Student: The target is a CopG-family ribbon-helix-helix protein from Corynebacterium: MSSMRRPTKSKPITSAAQSMQRVPKQEVQLNVRITPEMKRDLRRLAADQDTTVTEILTELIRKHLANNLSN

The starting binder is a nanobody, numbered sequentially along its chain: QVQLVESGGGLAKPGGSLRLSCVATGTSRSFIYMGWYRQAPGKDRELVAEIILRSTINYADSVKGRFTISRDDAKNAVYLQMSDLKSEDTAVYYCNIVEFGSRAGSLKLYDYWGQGTRVTVSS

Backbone model:
Amino acid sequence: MSSMRRPTKSKPITSAAQSMQRVPKQEVQLNVRITPEMKRDLRRLAADQDTTVTEILTELIRKHLANNLSN
Amino acid sequence: QVQLVESGGGLAKPGGSLRLSCVATGTSRSFIYMGWYRQAPGKDRELVAEIILRSTINYADSVKGRFTISRDDAKNAVYLQMSDLKSEDTAVYYCNIVEFGSRAGSLKLYDYWGQGTRVTVSS
Repeated sequence: MSSMRRPTKSKPITSAAQSMQRVPKQEVQLNVRITPEMKRDLRRLAADQDTTVTEILTELIRKHLANNLSN
Repeated sequence: QVQLVESGGGLAKPGGSLRLSCVATGTSRSFIYMGWYRQAPGKDRELVAEIILRSTINYADSVKGRFTISRDDAKNAVYLQMSDLKSEDTAVYYCNIVEFGSRAGSLKLYDYWGQGTRVTVSS
């Protein structure tokens, strides 16, 4: 009986459990060019509000689209 | 509650100057956008000048070289210095300020408009 199994190790978390436990945001990279001043100002705002440039831009884009689609 | 108070409008002669002020009430704020808009009778509201974030400034072509926008963060204020006024500048001028902040644990944009201040340039 020597080497029993090693293990089973970790049981894999099932797909559904993994999905329920942690559903990652569906985020992808978007590469754009902006002015150095705007990039610096965005980073400063993120630090001041204890957030990220991603969250700032996401909220700006959402608000713009909501305003234009509602109008 | 934030309210915007515009002042500095009035009557001017062609070639004259006026300085518009817009002061936000309340405590210190994190404003990400400050702009001046105007609406002449029978026309749509149009952008005059804006500060995006802290450093990006844009002007309508019709006012470039004559108007200057500025901000004073200590006073929660934005200003529009208007020089070389023309009859075409006659309008009601509105201040627009956008705040980005956390309320109830959620980051949101809050958009504020002033009541307007009238500028009349009589020829």

How does it sit?

Tutor: All structures and binding effects here come from prediction, not laboratory measurement. The nanobody lies across two target helices and the loop between them. On the first helix, its CDR1 residue S30 hydrogen-bonds to Q49 and I32 rests on L45. In CDR2, L53 lies against target D41 and L42, while R54 and S55 hydrogen-bond to D41. In CDR3, L107 meets the target's loop at T51, F100 covers I56 and E59 on the second helix, and L109 reaches E59, L60 and K63. This design is our first template, the best so far, against which a variant is judged.

Student: What does I32M+F100R+L109K do?

Tutor: It is predicted to impair binding. No reliable pose emerges, so we can only reason from the old contacts. Binder F100 and L109 cover target I56 and L60, and charged replacements may suit those hydrophobic residues poorly, even with acidic E59 nearby.

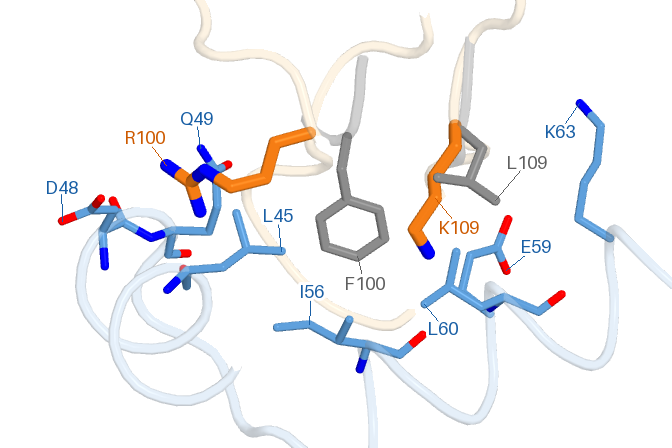
F100R+L109K laid onto the template's pose near target I56, E59, L60 and K63, with old side chains gray, new ones orange and target residues blue. These views use one predicted model apiece and draw its polar contacts as dashes; some don't hold up in repeat predictions, and the text doesn't count them.

Student: And F100K+K108Y?

Tutor: That scores below the template, and its placement is uncertain. Binder K108 only grazes target E59, so I suspect the larger cost is exchanging the ring over I56 for a charged lysine.

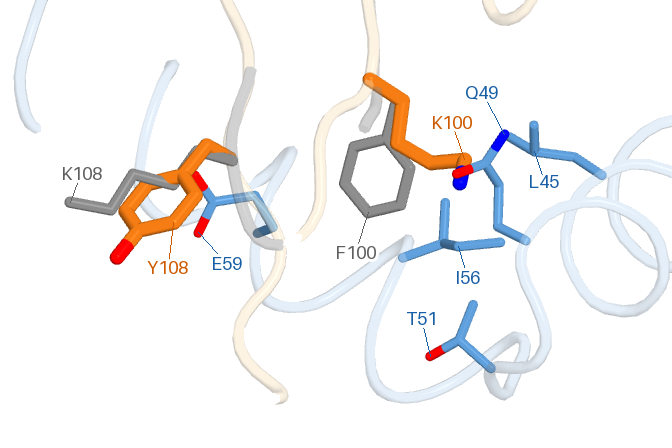
F100K+K108Y overlaid on the template's pose, with target Q49, I56 and E59.

Student: How about L53H+S55K, in CDR2?

Tutor: The pair is expected to reduce affinity, and gives no dependable pose. Histidine is more polar than the leucine lying on target L42. Lysine could pair with target D41, but may not fit where the small serine hydrogen-bonds to it.

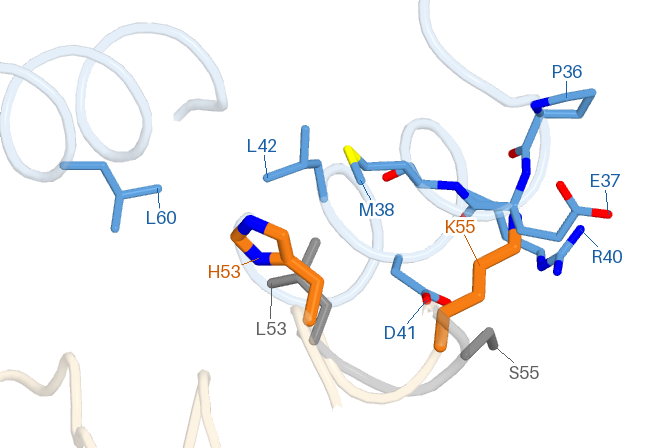
L53H+S55K placed on the template's pose beside target R40, D41 and L42.

Student: What happens with R54E+S102K?

Tutor: This variant is predicted to improve binding and becomes the template. Binder R54 sat beside the target's equally positive R44. Glutamate forms a salt bridge there and keeps the backbone hydrogen bond to D41, although it lies near acidic D41 and D48. Binder K102 finds no lasting partner, and L109 gains a backbone hydrogen bond to target K63. Relieving the repulsion with R44 is a plausible explanation.

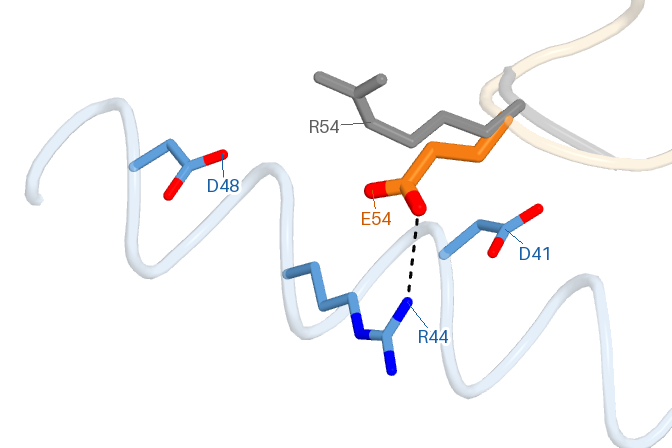
R54E among target D41, R44 and D48.

Student: What about T56I+F100Y?

Tutor: It scores far below the new template, with no trustworthy pose. Binder T56 only brushes target M38 and D41. Tyrosine adds a hydroxyl that may be awkward near target I56, but either mutation could be responsible.

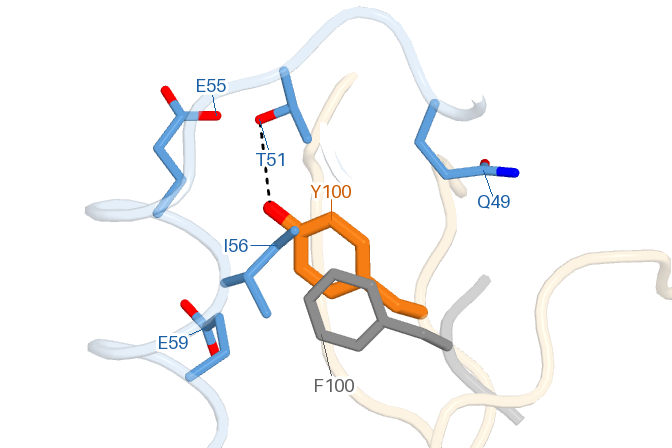
F100Y with target T51, E55, I56 and E59.

Student: And S30A+S55K+K108L?

Tutor: A large reduction in affinity is expected. The pose is unresolved, but two serine hydroxyls disappear: binder S30 bonded to target Q49, and S55 to R40 and D41. Losing them probably matters more than changing the peripheral K108.

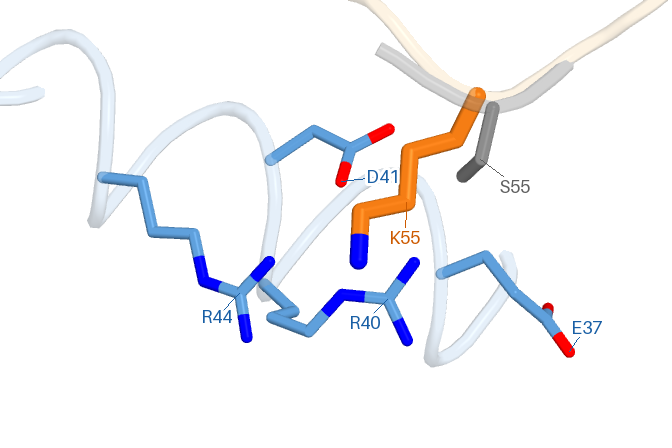
S55K superimposed on the template's pose near target E37, R40, D41 and R44.

Student: Where does E54L+G101R+L109I land?

Tutor: It scores above the template and replaces it. Binder L54 gives up the salt bridge but keeps the backbone bond to target D41 and lies against D41, R44 and L45. A neutral side chain may suit this mixture of charges, since it covers nonpolar atoms and repels nothing. Binder L53 also spreads onto target M38 and L45.

In CDR3, R101 just reaches target Q49, and I109 keeps the leucine's packing without its backbone bond to K63. Binder F100 shifts from E59 toward Q49, and L107 leaves T51, so the gain cannot be assigned to one mutation.

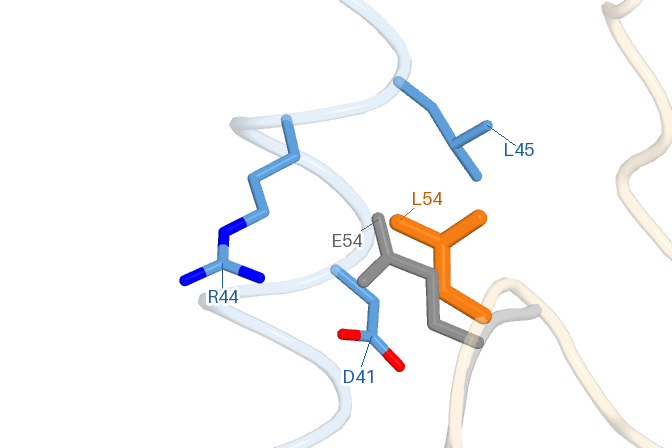
E54L beside target D41, R44 and L45.

Student: What comes of R101K+L107R?

Tutor: Affinity is expected to be enhanced, so both mutations carry forward. Binder L107 lay on target E55 and I56; arginine leaves I56 and forms a salt bridge with E55. K101 stays as marginal as its predecessor. Binder F100 also gains a backbone hydrogen bond to target Q49 and packing on E55 and E59, while K108 moves clear of positive R62. The benefit may involve the whole loop settling.

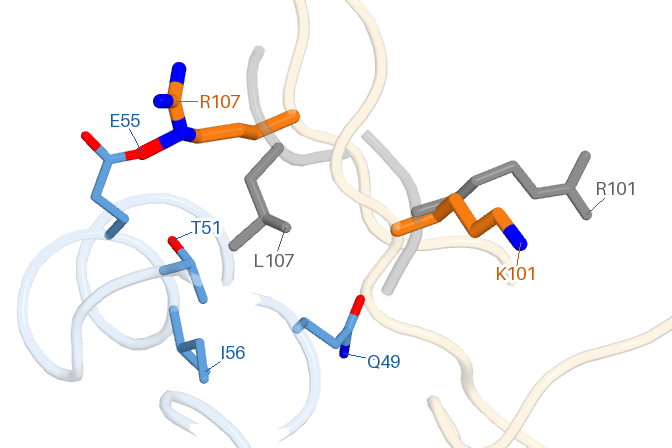
L107R+R101K with target Q49, T51, E55 and I56.

Student: How does I32P+L54I+K102R fare?

Tutor: It is predicted to impair binding severely, and no convincing pose remains. In the template, binder I32 covers target L45 and L60, and K102 now hydrogen-bonds to the backbone of D50. Proline could distort CDR1, and even the conservative substitutions change shape at occupied sites.

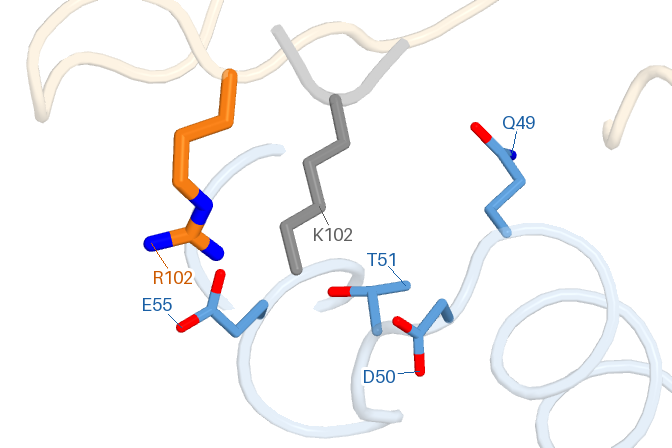
K102R laid onto the template's pose near target Q49, D50 and T51.

Student: And I32N+L54F+F100L?

Tutor: This scores far below the template, without a reliable pose. Asparagine would put a polar amide against target L45 and L60, phenylalanine adds bulk by R44, and leucine is smaller than the ring spanning T51 to E59. Their effects cannot be separated here.

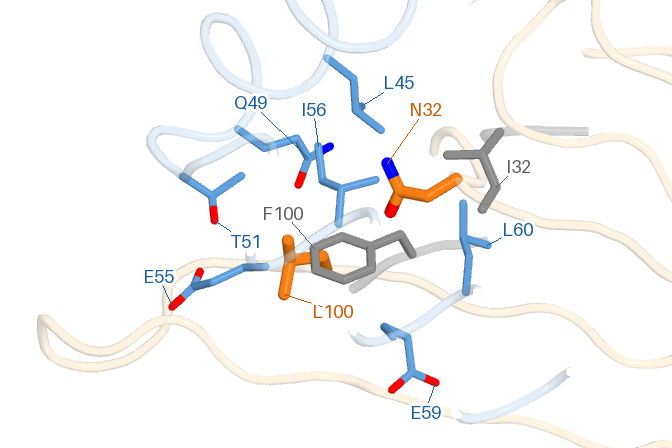
F100L+I32N with target L45, Q49, I56 and L60.

Student: What does L54Y+S55R give?

Tutor: It is expected to reduce affinity sharply. Binder Y54 keeps the leucine's partners. R55 forms a salt bridge with target D41, but loses the serine's hydrogen bonds and approaches positive R40. Binder R107 gains bonds to the target backbone at Q49 and D50, while F100 and K102 lose theirs and L53 leaves L45. A new salt bridge apparently cannot offset the disturbance.

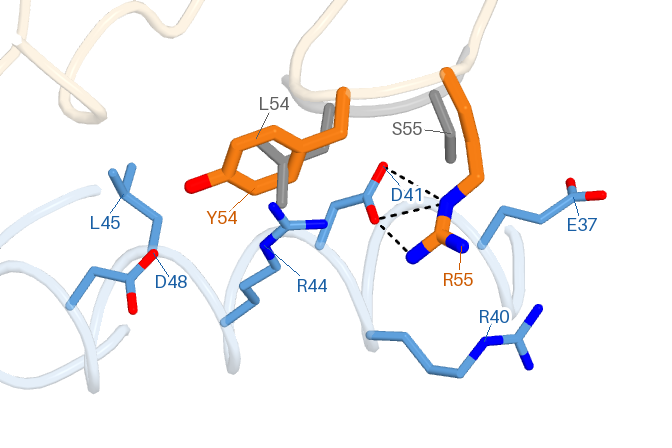
L54Y+S55R among target R40, D41, R44 and L45.

Student: What about S55D+F100K+I109P?

Tutor: Binding is predicted to be greatly impaired. With no dependable pose, I can only list suspects. Aspartate would face the target's acidic D41, lysine replaces the ring on I56, and proline constrains a binder backbone that hydrogen-bonds to K63.

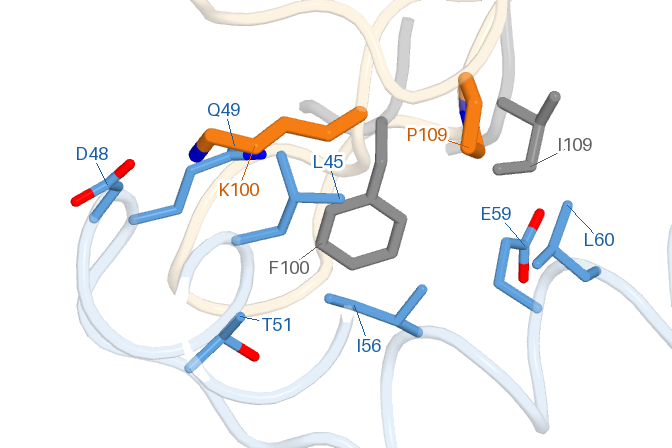
F100K+I109P overlaid on the template's pose near target I56, E59 and L60.

Student: And I52A+F100M?

Tutor: The variant scores well below the template and cannot be placed with confidence. Flexible methionine may cover target T51, E55, I56 and E59 less well than the ring. Binder I52 hardly meets the target, though it might support CDR2 from within.

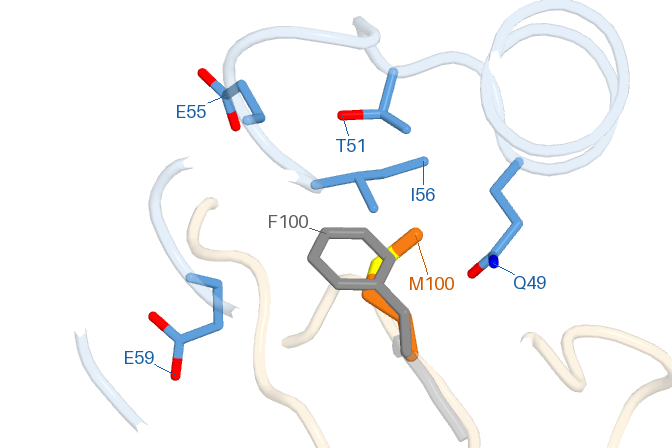
F100M placed on the template's pose by target T51, E55, I56 and E59.

Student: How does S55Y+K101S+R107H compare?

Tutor: Affinity is expected to fall steeply, and the pose is again uncertain. Tyrosine is much larger than the serine bonded to target D41, and mostly neutral histidine is unlikely to keep the salt bridge with E55. Binder K101 has little contact to lose.

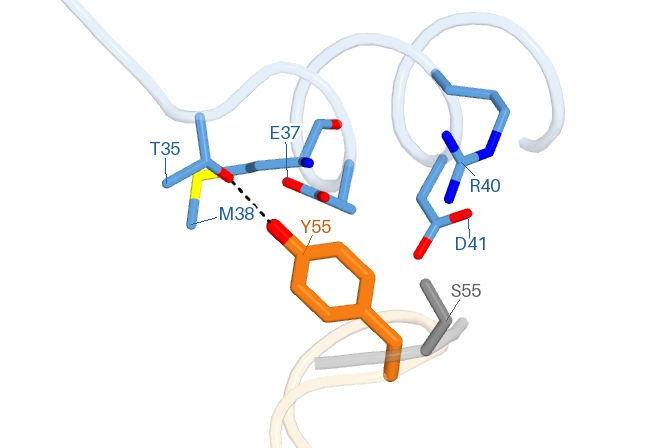
S55Y with target E37, M38, R40 and D41.

Student: What happens with V98H+F100L+R107L?

Tutor: It is predicted to improve binding and becomes the template. Binder L100 covers less than phenylalanine, just target Q49 and I56, and loses the backbone bond. The restored L107 trades the salt bridge for packing on T51, E55 and I56, so the two leucines may share this patch well. H98 only skims target K63. Binder S30 regains its bond to Q49 and I109 adds a backbone bond to E59, though K108 again nears R62.

F100L also appeared in a much poorer variant, which shows how little a combined result says about one mutation.

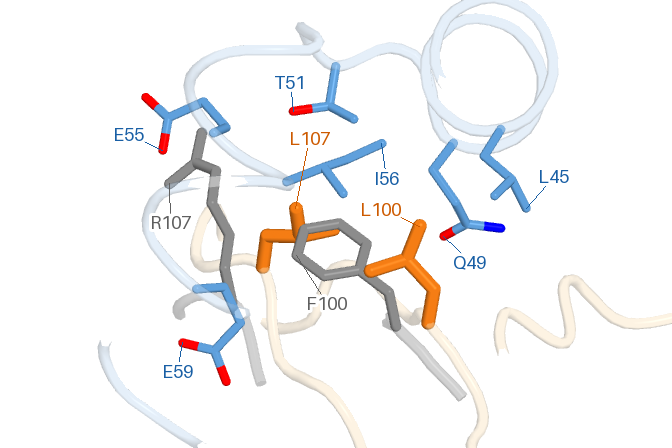
F100L+R107L with target Q49, T51, E55 and I56.

Student: And I52A+L53F?

Tutor: That scores far below the template. Binder F53 keeps target M38 and L42 and reaches L60, but loses D41 and L45, while A52 loses its slight touch on D41. The ring may fit less well than leucine, although I52A has now featured in two large drops and could contribute.

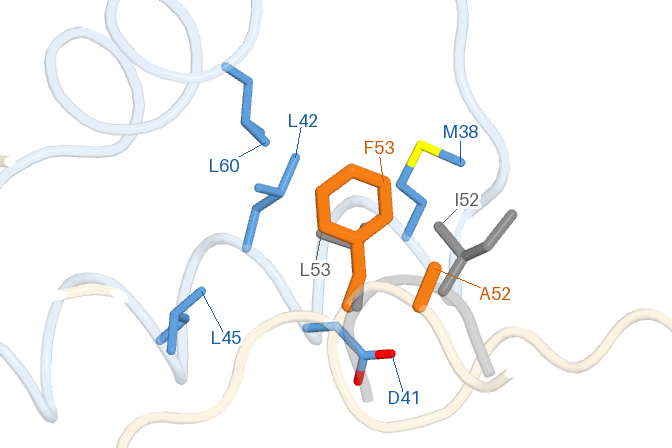
L53F+I52A near target M38, D41, L42, L45 and L60.

Student: What does F31Y+L107R do?

Tutor: It is expected to reduce affinity. Binder Y31 loses a faint contact with target L45. R107 leaves I56 and, without a salt bridge to E55, bonds to the backbone of Q49 and D50. Binder K102 loses its bonds to those same residues, so the arginine may merely displace it, and I32 comes off L60. Arginine's value at 107 seems to depend on its neighbors.

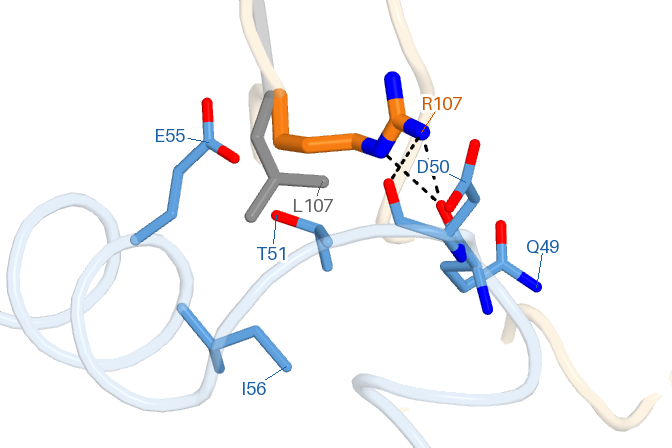
L107R with target Q49, D50, T51, E55 and I56.

Student: And L54Y+L107K?

Tutor: Binding is predicted to be impaired. Binder Y54 adds a hydrogen bond to target D48, K107 bonds to the backbone of Q49, and K108 gains a salt bridge with E59. However, position 107 leaves E55 and I56, S30 loses its bond to Q49, I32 leaves L60 and L53 leaves M38. The polar gains seem not to repay the lost packing.

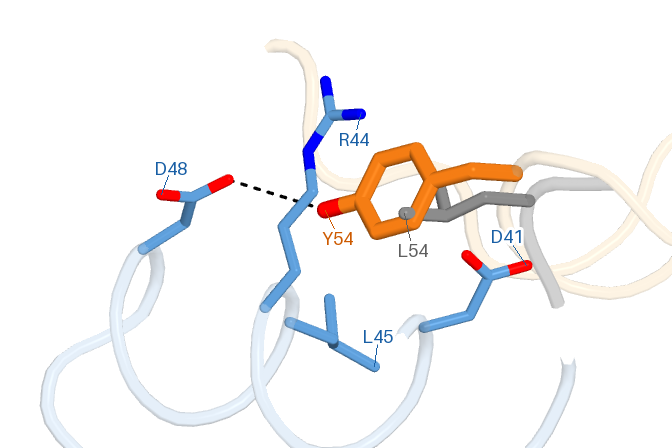
L54Y among target D41, R44, L45 and D48.

Student: Which design is best overall?

Tutor: The one obtained with V98H+F100L+R107L. It scores far above the start, with a moderately confident predicted interface, and its net mutations are R54L+V98H+F100L+G101K+S102K+L109I.

Its sequence is: QVQLVESGGGLAKPGGSLRLSCVATGTSRSFIYMGWYRQAPGKDRELVAEIILLSTINYADSVKGRFTISRDDAKNAVYLQMSDLKSEDTAVYYCNIHELKKRAGSLKIYDYWGQGTRVTVSS

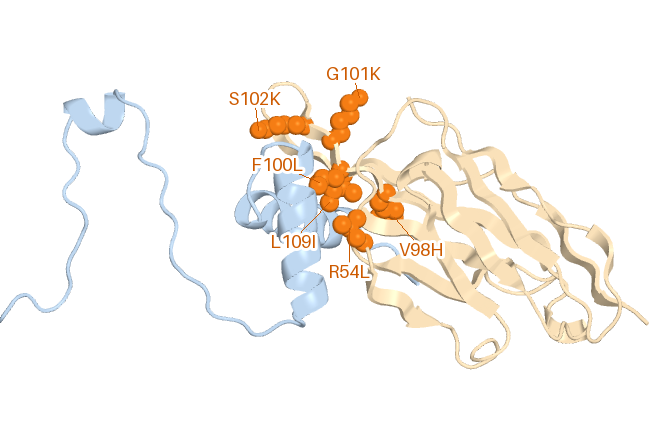
The final complex, with the target pale blue, the binder pale orange and side chains that differ from the start as orange spheres.

Student: What does this target want from a binder?

Tutor: The predictions favor aliphatic side chains along both helices. Binder I32 covers target L45 and L60, L53 covers M38, L42 and L45, and L54 lies among D41, R44 and L45. In CDR3, L100 and L107 share target I56, and I109 rests on E59, L60 and K63.

Around them, the favored polar contacts are binder S30 to target Q49, S55 to R40 and D41, K102 to the loop at Q49 and D50, and D111 to K63. Position 55 seems to need a small hydroxyl, since every variant replacing it scores lower.

The predictions discourage charge at binder 100, aromatic rings at 53 and 54, proline at 32 or 109, and shrinking I52. Because mutations always come in groups here, each warning is an inference. More broadly, this charged target does not reliably reward another salt bridge, particularly when hydrophobic packing or existing hydrogen bonds are lost to make it.